User: The target is an extracellular ribonuclease from the Terrabacteria group: MRVLATTVLVGLFASTVPQAPAAAAPPVNYYAAAQGKHGAALKDALHDIISTNVTVFKYPKVWDILKDTDRDPAKPGNVICIYSRKSIPWSQHGPDDTDWNREHVWAKSHGNFGIDPGAGTDVHHLRPSKVPINRERSNLDFDESDGPAKTEPRSGIDRDSWEPREEVKGDIARMIFYMAVRYEGGDGGPDLEPDNRTIIRSTEPRHGRISTLLTWNDADPPDASEMRRNDAIFEHWQHNRNPFIDHPEWVDDIYG

The starting binder is a 64-residue miniprotein: MSDRDKDRTENTEEFSVVKRNPDGSFEVLIFLRNKKTGESYQIGMLDVDTLDDAVRFLRQYFSQ

Backbone model:
């Protein structure tokens, strides 16, 4: 009697566990125009590809998009915050220290692009973050640091740099390089370029540090959650991809 | 202990600037200022939808 009930319960839980989508890859032709290209030519081809047929949302919609793209697969109704890796109810968003809010991974002051539809609403670089952590990271560039952050001690901080915890260093690098490829000054948007320096209180459309970000992409390749996120943005929302999640080797080809 | 932690002395203070965005939302910036030199740098930033949210954050932050 107990063995039959236990077996049924285990089977039911196994059958209800979400499987990773088998079609986590882009459409076969999506990157066709990039094939065989390298360096600047690859960057130019990728810009055209990822800027085609893009749906652009207003900033208030980003709340709902992140509930899909950053959903905790183990806890329905929760999001996972980028820097803390903590699962929090997706309804618990707002301005309070117990809430999550929308982190601009490419800091919006680095190019002054704000929250108008465009770079400021592109979910390929917008992530849930606990409010105090987002506040402490502020607009810092990404680099190695000199001590633990107060709000997230697995991350590091110094006067000009935020060093995210190890588990998301690759995520961060690929989002920064995505923004640089996607936004080249067309359509009234910013011309975003990564830089091999860190910048205190700069409004230049630059974000550091290339050498550190290259190292992070190499050491922390895309995982299943990044691939699901890329698929969800493509299939449900913006209909463009982060090419550096699909092809992390292209980071080094363009910026190495 | 980070260099930012070491910068905090009895000669420093925090202050905030609240900016209204064109869409009616708000940006709350936090600065660390050296009272002797007048030099400052940004140590925090928060986007909020309403002025009430900005005020609520500032009450929490500066009451600690």
């Amino acid at each position: 009697m107990r063995v039959l009930a236990t077996t049924v319960l285990v089977g039911l839980f196994a059958s209800t566990v979400p499987q990773a989508p088998a079609a986590a890859a882009p459409p076969v032709n999506y990157y066709a125009a990039a094939q065989g290209k390298h360096g600047a030519a690859l960057k130019d081809a990728l810009h055209d590809i990822i800027s085609t047929n893009v749906t652009v949302f207003k900033y208030p919609k980003v709340w709902d998009i992140l509930k899909d793209t950053d959903r905790d697969p183990a806890k329905p109704g929760n999001v996972i915050c980028i820097y803390s890796r903590k699962s929090i109810p997706w309804s618990q968003h707002g301005p309070d220290d117990t809430d999550w809010n929308r982190e601009h991974v490419w800091a919006k002051s680095h190019g002054n692009f704000g929250i108008d539809p465009g770079a400021g609403t592109d979910v390929h670089h917008l992530r849930p973050s606990k409010v105090p952590i987002n506040r402490e990271r502020s607009n810092l560039d990404f680099d190695e640091s000199d001590g633990p952050a107060k709000t997230e001690p697995r991350s590091g901080i110094d006067r000009d740099s935020w060093e995210p915890r190890e588990e998301v260093k690759g995520d961060i690098a690929r989002m920064i390089f995505y923004m640089a490829v996607r936004y080249e000054g067309g359509d009234g948007g910013p011309d975003l370029e990564p830089d091999n320096r860190t910048i205190i209180r700069s409004t230049e459309p630059r974000h550091g540090r290339i050498s550190t970000l290259l190292t992070w992409n190499d050491a922390d390749p895309p995982d299943a959650s990044e691939m699901r996120r890329n698929d969800a943005i493509f299939e449900h929302w913006q209909h463009n991809r982060n090419p550096f999640i699909d092809h992390p080797e292209w980071v080094d080809d363009i910026y190495g | 202990m980070s260099d930012r932690d070491k910068d905090r002395t009895e000669n420093t203070e925090e202050f905030s600037v609240v900016k209204r965005n064109p869409d009616g939302s708000f940006e709350v910036l936090i600065f660390l200022r050296n009272k002797k030199t007048g030099e400052s740098y940004q140590i925090g930033m928060l986007d909020v939808d309403t002025l009430d949210d900005a005020v609520r954050f500032l009450r929490q932050y500066f009451s600690q």

Where do they meet?

Model: The binder's first helix lies by the target's D146, K150 and R159, its third strand by the target's K108, R135 and S138, and its second helix by the target's P95 and D96. All structures and changes in binding here are computed, not measured. Each design is compared with the template, the best so far. Substitutions are always in the binder, and residues numbered above 64 belong to the target.

User: What does S2D+E27K do? S2, in the opening loop, touches I157, and E27, on the second strand, pairs with K108.

Model: The design is predicted to bind much more weakly, with no reliable pose. Facing K108 with another lysine may be costly, but S2D could also contribute.

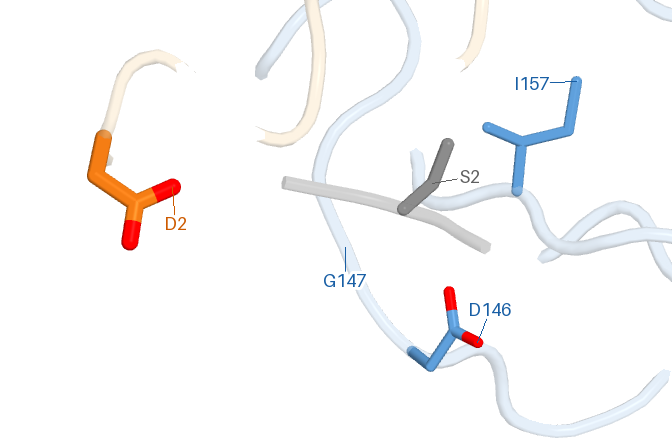
S2D overlaid on the template's pose near D146, G147 and I157, with the old side chain gray, the new orange and target residues blue. Each close-up shows one of several predicted models, with close polar atoms joined by dashes; the text follows the consensus of the predictions, so the two can differ.

User: And Y61E, where the second helix's tyrosine rests against R135?

Model: It is predicted to bind more weakly. E61 forms a salt bridge with R135, but the binder's I30 stops touching that arginine and M45 loses its backbone hydrogen bond to it. The charge pair apparently cannot replace those contacts.

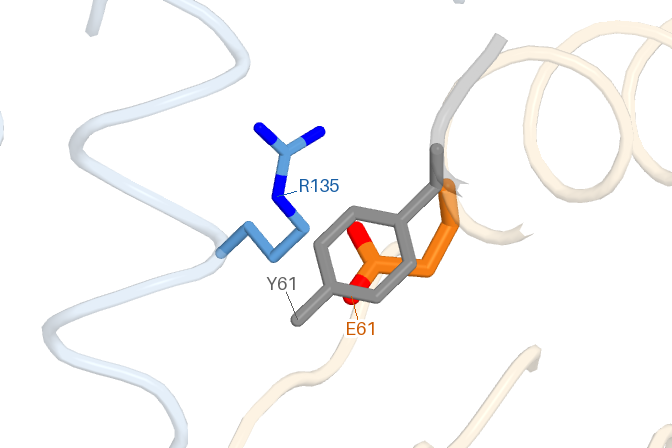
Y61E beside the target's R135.

User: What about D3T? In the first helix, D3 pairs with R159 and makes a backbone hydrogen bond to D146, whose negative charge is close to its own.

Model: This design is predicted to bind more tightly and becomes the template. T3 keeps the backbone bond, adds another hydrogen bond to D146 and still touches R159. Trading repulsion for a hydrogen bond probably outweighs the lost salt bridge.

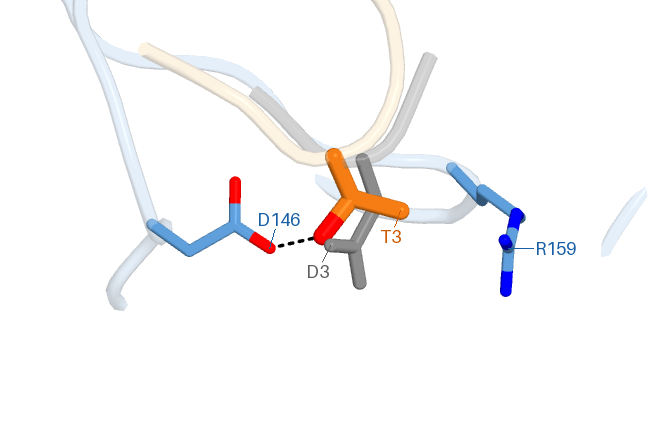
D3T with the target's D146 and R159.

User: How does N21Q+D53W fare? N21, on the first strand, has no steady contact, and D53, in the second helix, touches P95.

Model: The pair is predicted to bind more tightly, so both are carried forward. Q21 hydrogen-bonds to K108 and touches I115, while W53 lies against the target's W63, G94 and P95. Longer reach and a broad nonpolar ring could each help.

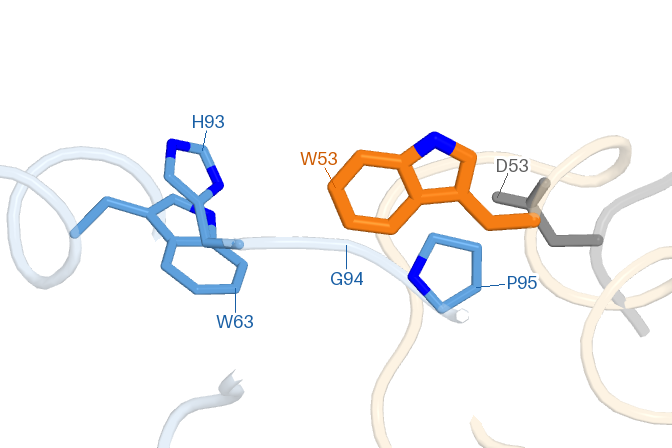
D53W among the target's W63, H93, G94 and P95.

User: S40, on the third strand, only grazes R201. What happens with S40A?

Model: Predicted binding is about the same, and the template stays. Alanine also just brushes R201, so the hydroxyl seems dispensable.

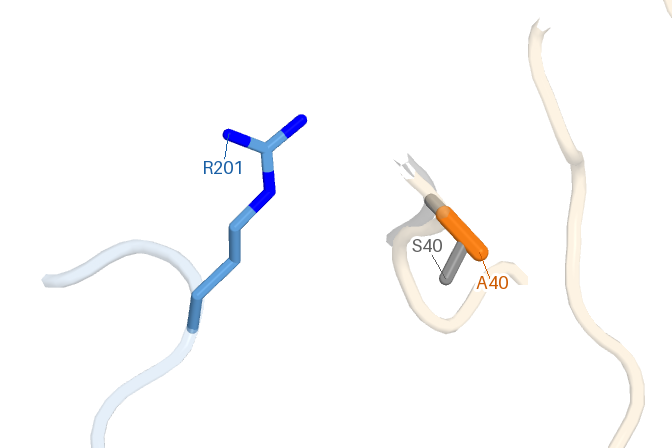
S40A near the target's R201.

User: And E39F next door, where the glutamate has no lasting contact?

Model: Predicted binding is essentially unchanged, so it is not kept. F39 rests on R201, evidently to little effect.

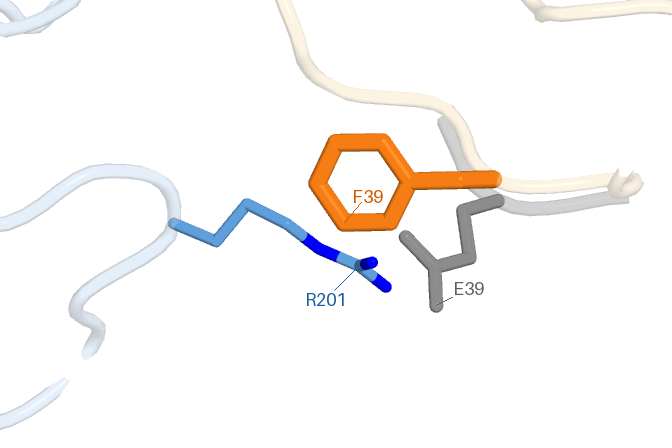
E39F near the target's R201.

User: What of T3D+W53D? T3 hydrogen-bonds to D146, and W53 covers the patch around P95.

Model: Restoring both aspartates gives a design predicted to bind much more weakly. D3 regains its salt bridge but crowds D146 with like charge again, and D53 touches only P95. Position 3 has already shown a preference for threonine; the lost ring probably adds to the cost.

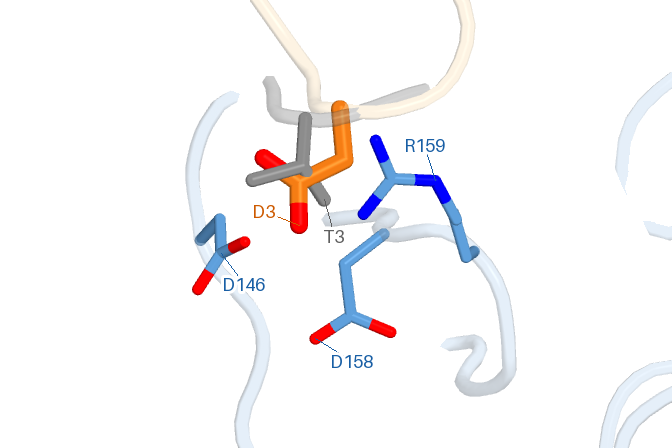
T3D with the target's D146, D158 and R159.

User: Consider M1Q+R56S. M1 hardly reaches D146, while R56, in the second helix, lies on P95 and pairs with D96.

Model: This is predicted to bind far more weakly. Q1 remains marginal, and S56 has no steady contact. The lost salt bridge and packing are the likelier cause, though neither substitution is tested alone.

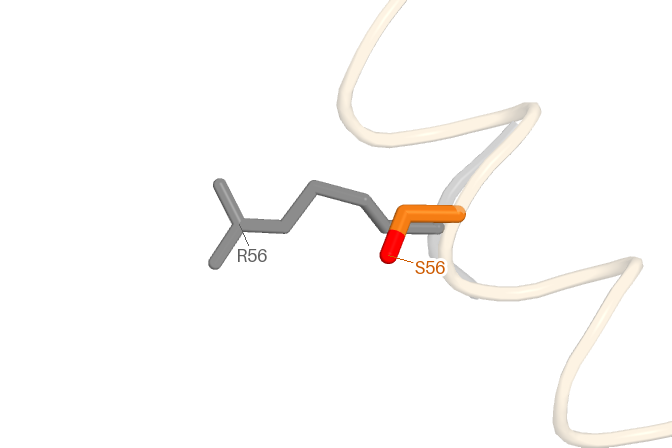
R56S, with the template overlaid on the new pose and no target residue close enough to draw.

User: How about S2R+Q21N? S2 touches G147 and I157, and Q21 contacts K108 and I115.

Model: The design is predicted to bind more weakly. R2 makes backbone hydrogen bonds with D146 and R159, but the binder's T3 loses a hydrogen bond to D146. The shorter N21 keeps I115 and misses K108. Either loss could matter.

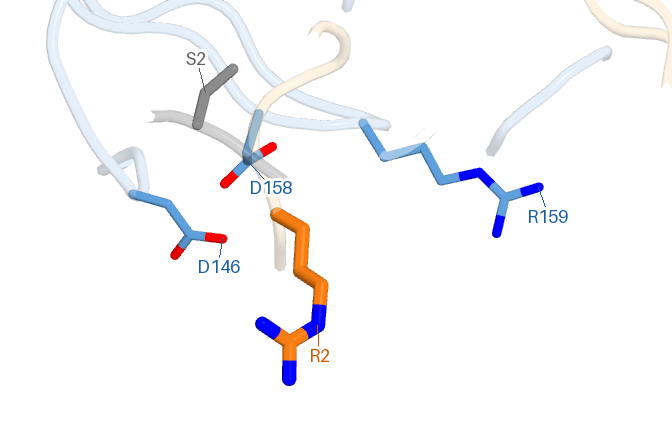
S2R near D146, D158 and R159, with the template overlaid on the new pose.

User: L46, on the third strand, nestles against N101, V131 and N134. What does L46F do?

Model: It is predicted to bind much more weakly. F46 lies against N134, R135 and S138 instead, and the binder's D47 loses hydrogen bonds to the target's Y59 and N101. The ring seems too bulky for leucine's niche.

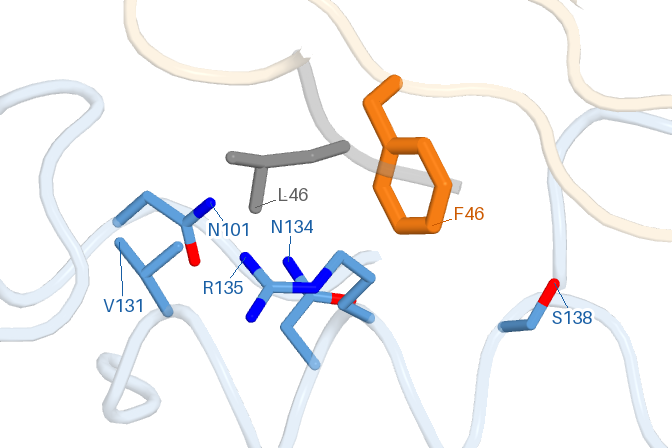
L46F among the target's N101, V131, N134, R135 and S138.

User: And Q42F on the same strand, where glutamine hydrogen-bonds to S138?

Model: That design is also predicted to bind far more weakly. F42 touches S138 and R201 but cannot make the hydrogen bond, and the binder's Q21 loses its bond to K108. The spot appears to favor a polar partner.

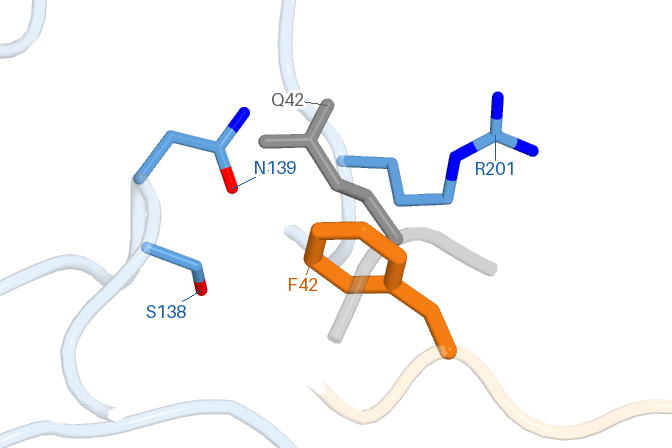
Q42F with the target's S138, N139 and R201.

User: What about Q21N+M45E? Q21 contacts K108 and I115, while M45, on the third strand, lies against K108 and S138 and bonds backbone to backbone with R135.

Model: Together they are predicted to bind much more weakly. E45 keeps the backbone bond and pairs with K108, but N21 barely reaches I115, and the binder's L46 loses N101 and N134. Disturbed packing may be responsible, though the substitutions cannot be separated.

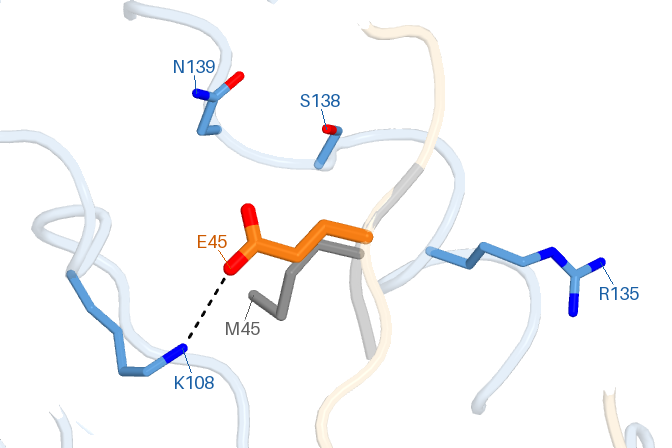
M45E with the target's K108, R135, S138 and N139.

User: In the first helix, D5 pairs with K150 and D7 with R159. How does D5E+D7G turn out?

Model: It is predicted to bind more weakly. E5 sits near the like-charged E136, and G7 makes no steady contact. Both salt bridges are gone, a plausible cause, and glycine may also loosen the helix.

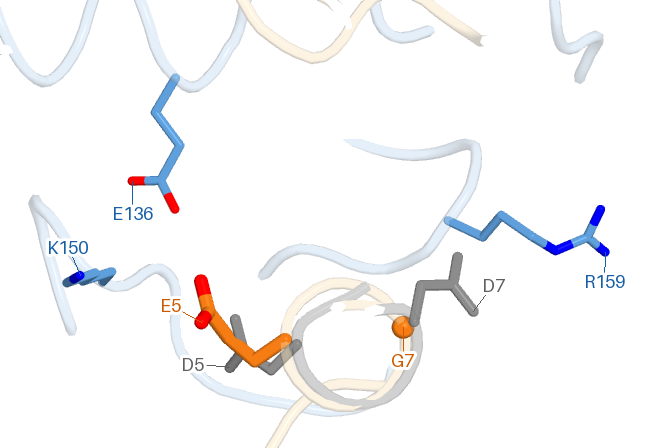
D5E and D7G with the target's E136, K150 and R159.

User: What does S40A+F57N do? S40 skims R201, and F57, in the second helix, packs against V131 and R135.

Model: This design is predicted to bind more tightly and is the new template, with both substitutions. A40 has no steady contact, while N57 hydrogen-bonds to R135 and the backbone of P95. Since S40A alone makes little difference, the gain probably comes from the small amide bridging two parts of the site.

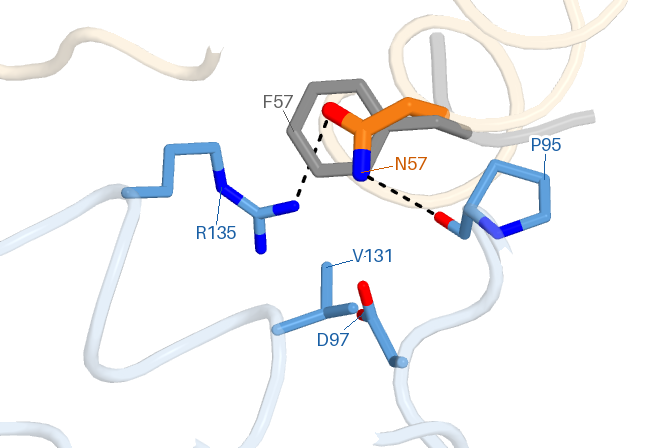
F57N among the target's P95, D97, V131 and R135.

User: And D23E+Q42V? D23, in a loop, touches I115 and hydrogen-bonds to its backbone. Q42 now bonds to S138 and N139 and touches R201.

Model: The pair is predicted to bind much more weakly, and its pose is uncertain. Valine cannot supply glutamine's hydrogen bonds, echoing Q42F, but the longer acid at 23 may also fit poorly.

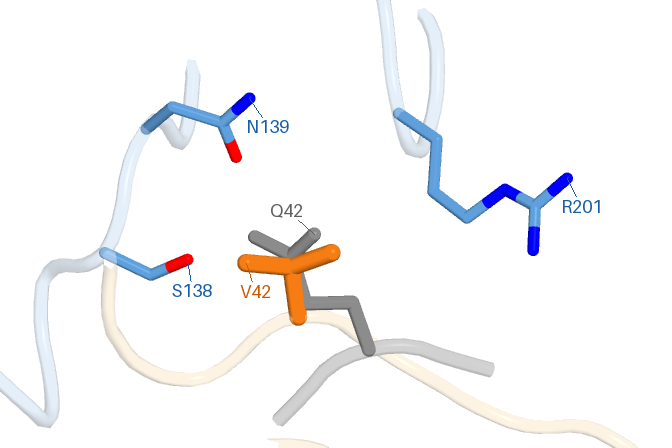
Q42V overlaid on the template's pose near S138, N139 and R201.

User: What about D47Q+Q60N? D47, on the third strand, pairs with K108, and Q60, in the second helix, hydrogen-bonds to D96 and the backbone of D97.

Model: It is predicted to bind far more weakly, without a dependable pose. Removing the charge at 47 or shortening the amide at 60 could each break an anchor.

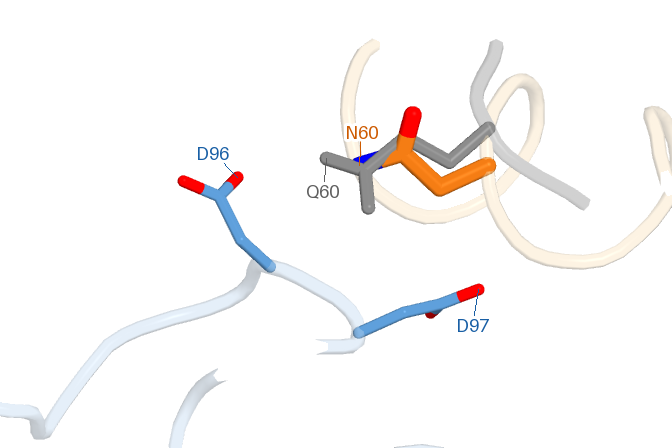
Q60N overlaid on the template's pose near D96 and D97.

User: How does R56E fare, given that R56 lies on P95 and pairs with D96?

Model: This design is predicted to bind much more weakly, and no convincing pose emerges. Glutamate would turn attraction to D96 into repulsion. That fits the design containing R56S, which also lacks the positive charge.

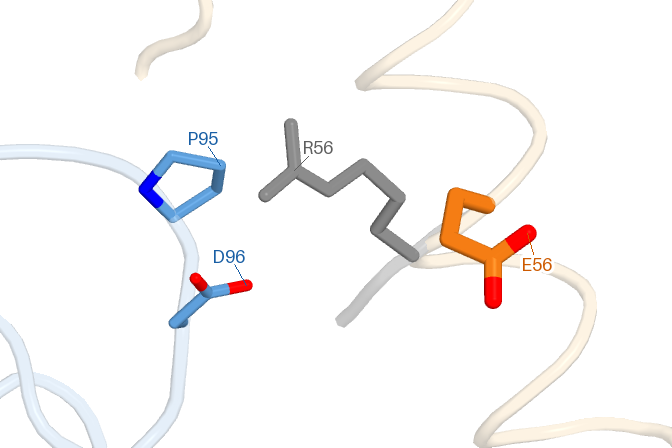
R56E near the target's P95 and D96.

User: And D23N, where the aspartate hydrogen-bonds to the backbone of I115?

Model: It is predicted to bind much more weakly, again with the pose in doubt. A charged carboxylate may accept that bond better than an amide, but there are no trustworthy contacts to explain so large an effect.

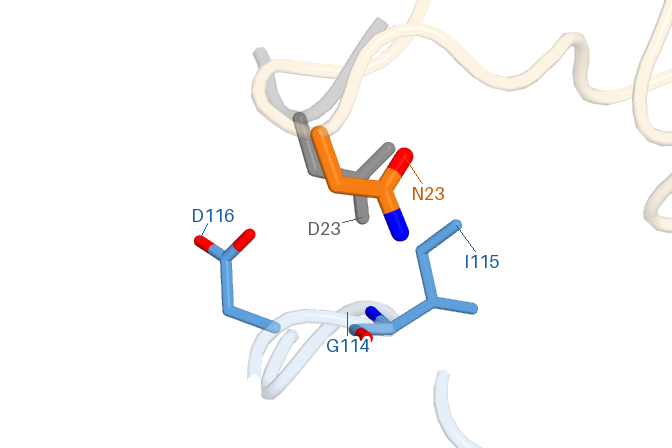
D23N overlaid on the template's pose near G114, I115 and D116.

User: Which design is best overall?

Model: The one carrying D3T+N21Q+S40A+D53W+F57N: MSTRDKDRTENTEEFSVVKRQPDGSFEVLIFLRNKKTGEAYQIGMLDVDTLDWAVRNLRQYFSQ

It is predicted to bind much more tightly than the start, with a confidently modelled interface.

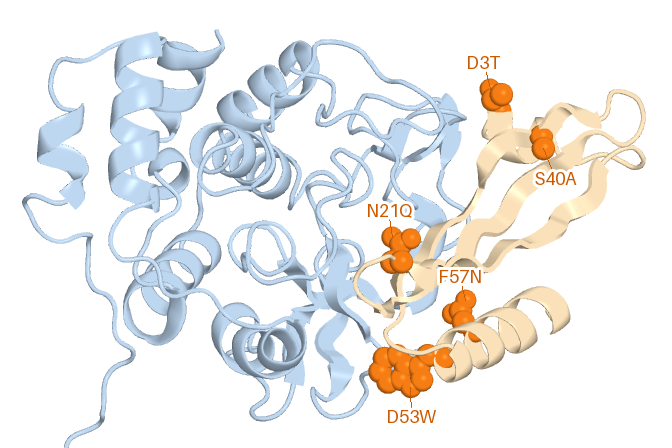
The final complex, target pale blue and binder pale orange, with side chains that differ from the start as orange spheres.

User: What does this target want from a binder?

Model: In the binder's second helix, the predictions favor arginine at 56 opposite D96, a small amide at 57 between P95 and R135, and tyrosine at 61 against R135. Along the third strand, they favor a hydrogen-bonding glutamine at 42 and leucine at 46. Threonine suits position 3 beside D146, and aspartate suits 23 by the backbone of I115.

Support is less direct for tryptophan at 53, methionine at 45, glutamine at 21 and 60, and acids at 7 and 47 facing R159 and K108, since these change only in pairs. Q21 also has no steady contact in the final model. Positions 39 and 40 seem tolerant.

The predictions argue against acids facing D146 or D96, bulky rings at 42 or 46, and giving up packing or backbone hydrogen bonds around R135 for a new salt bridge.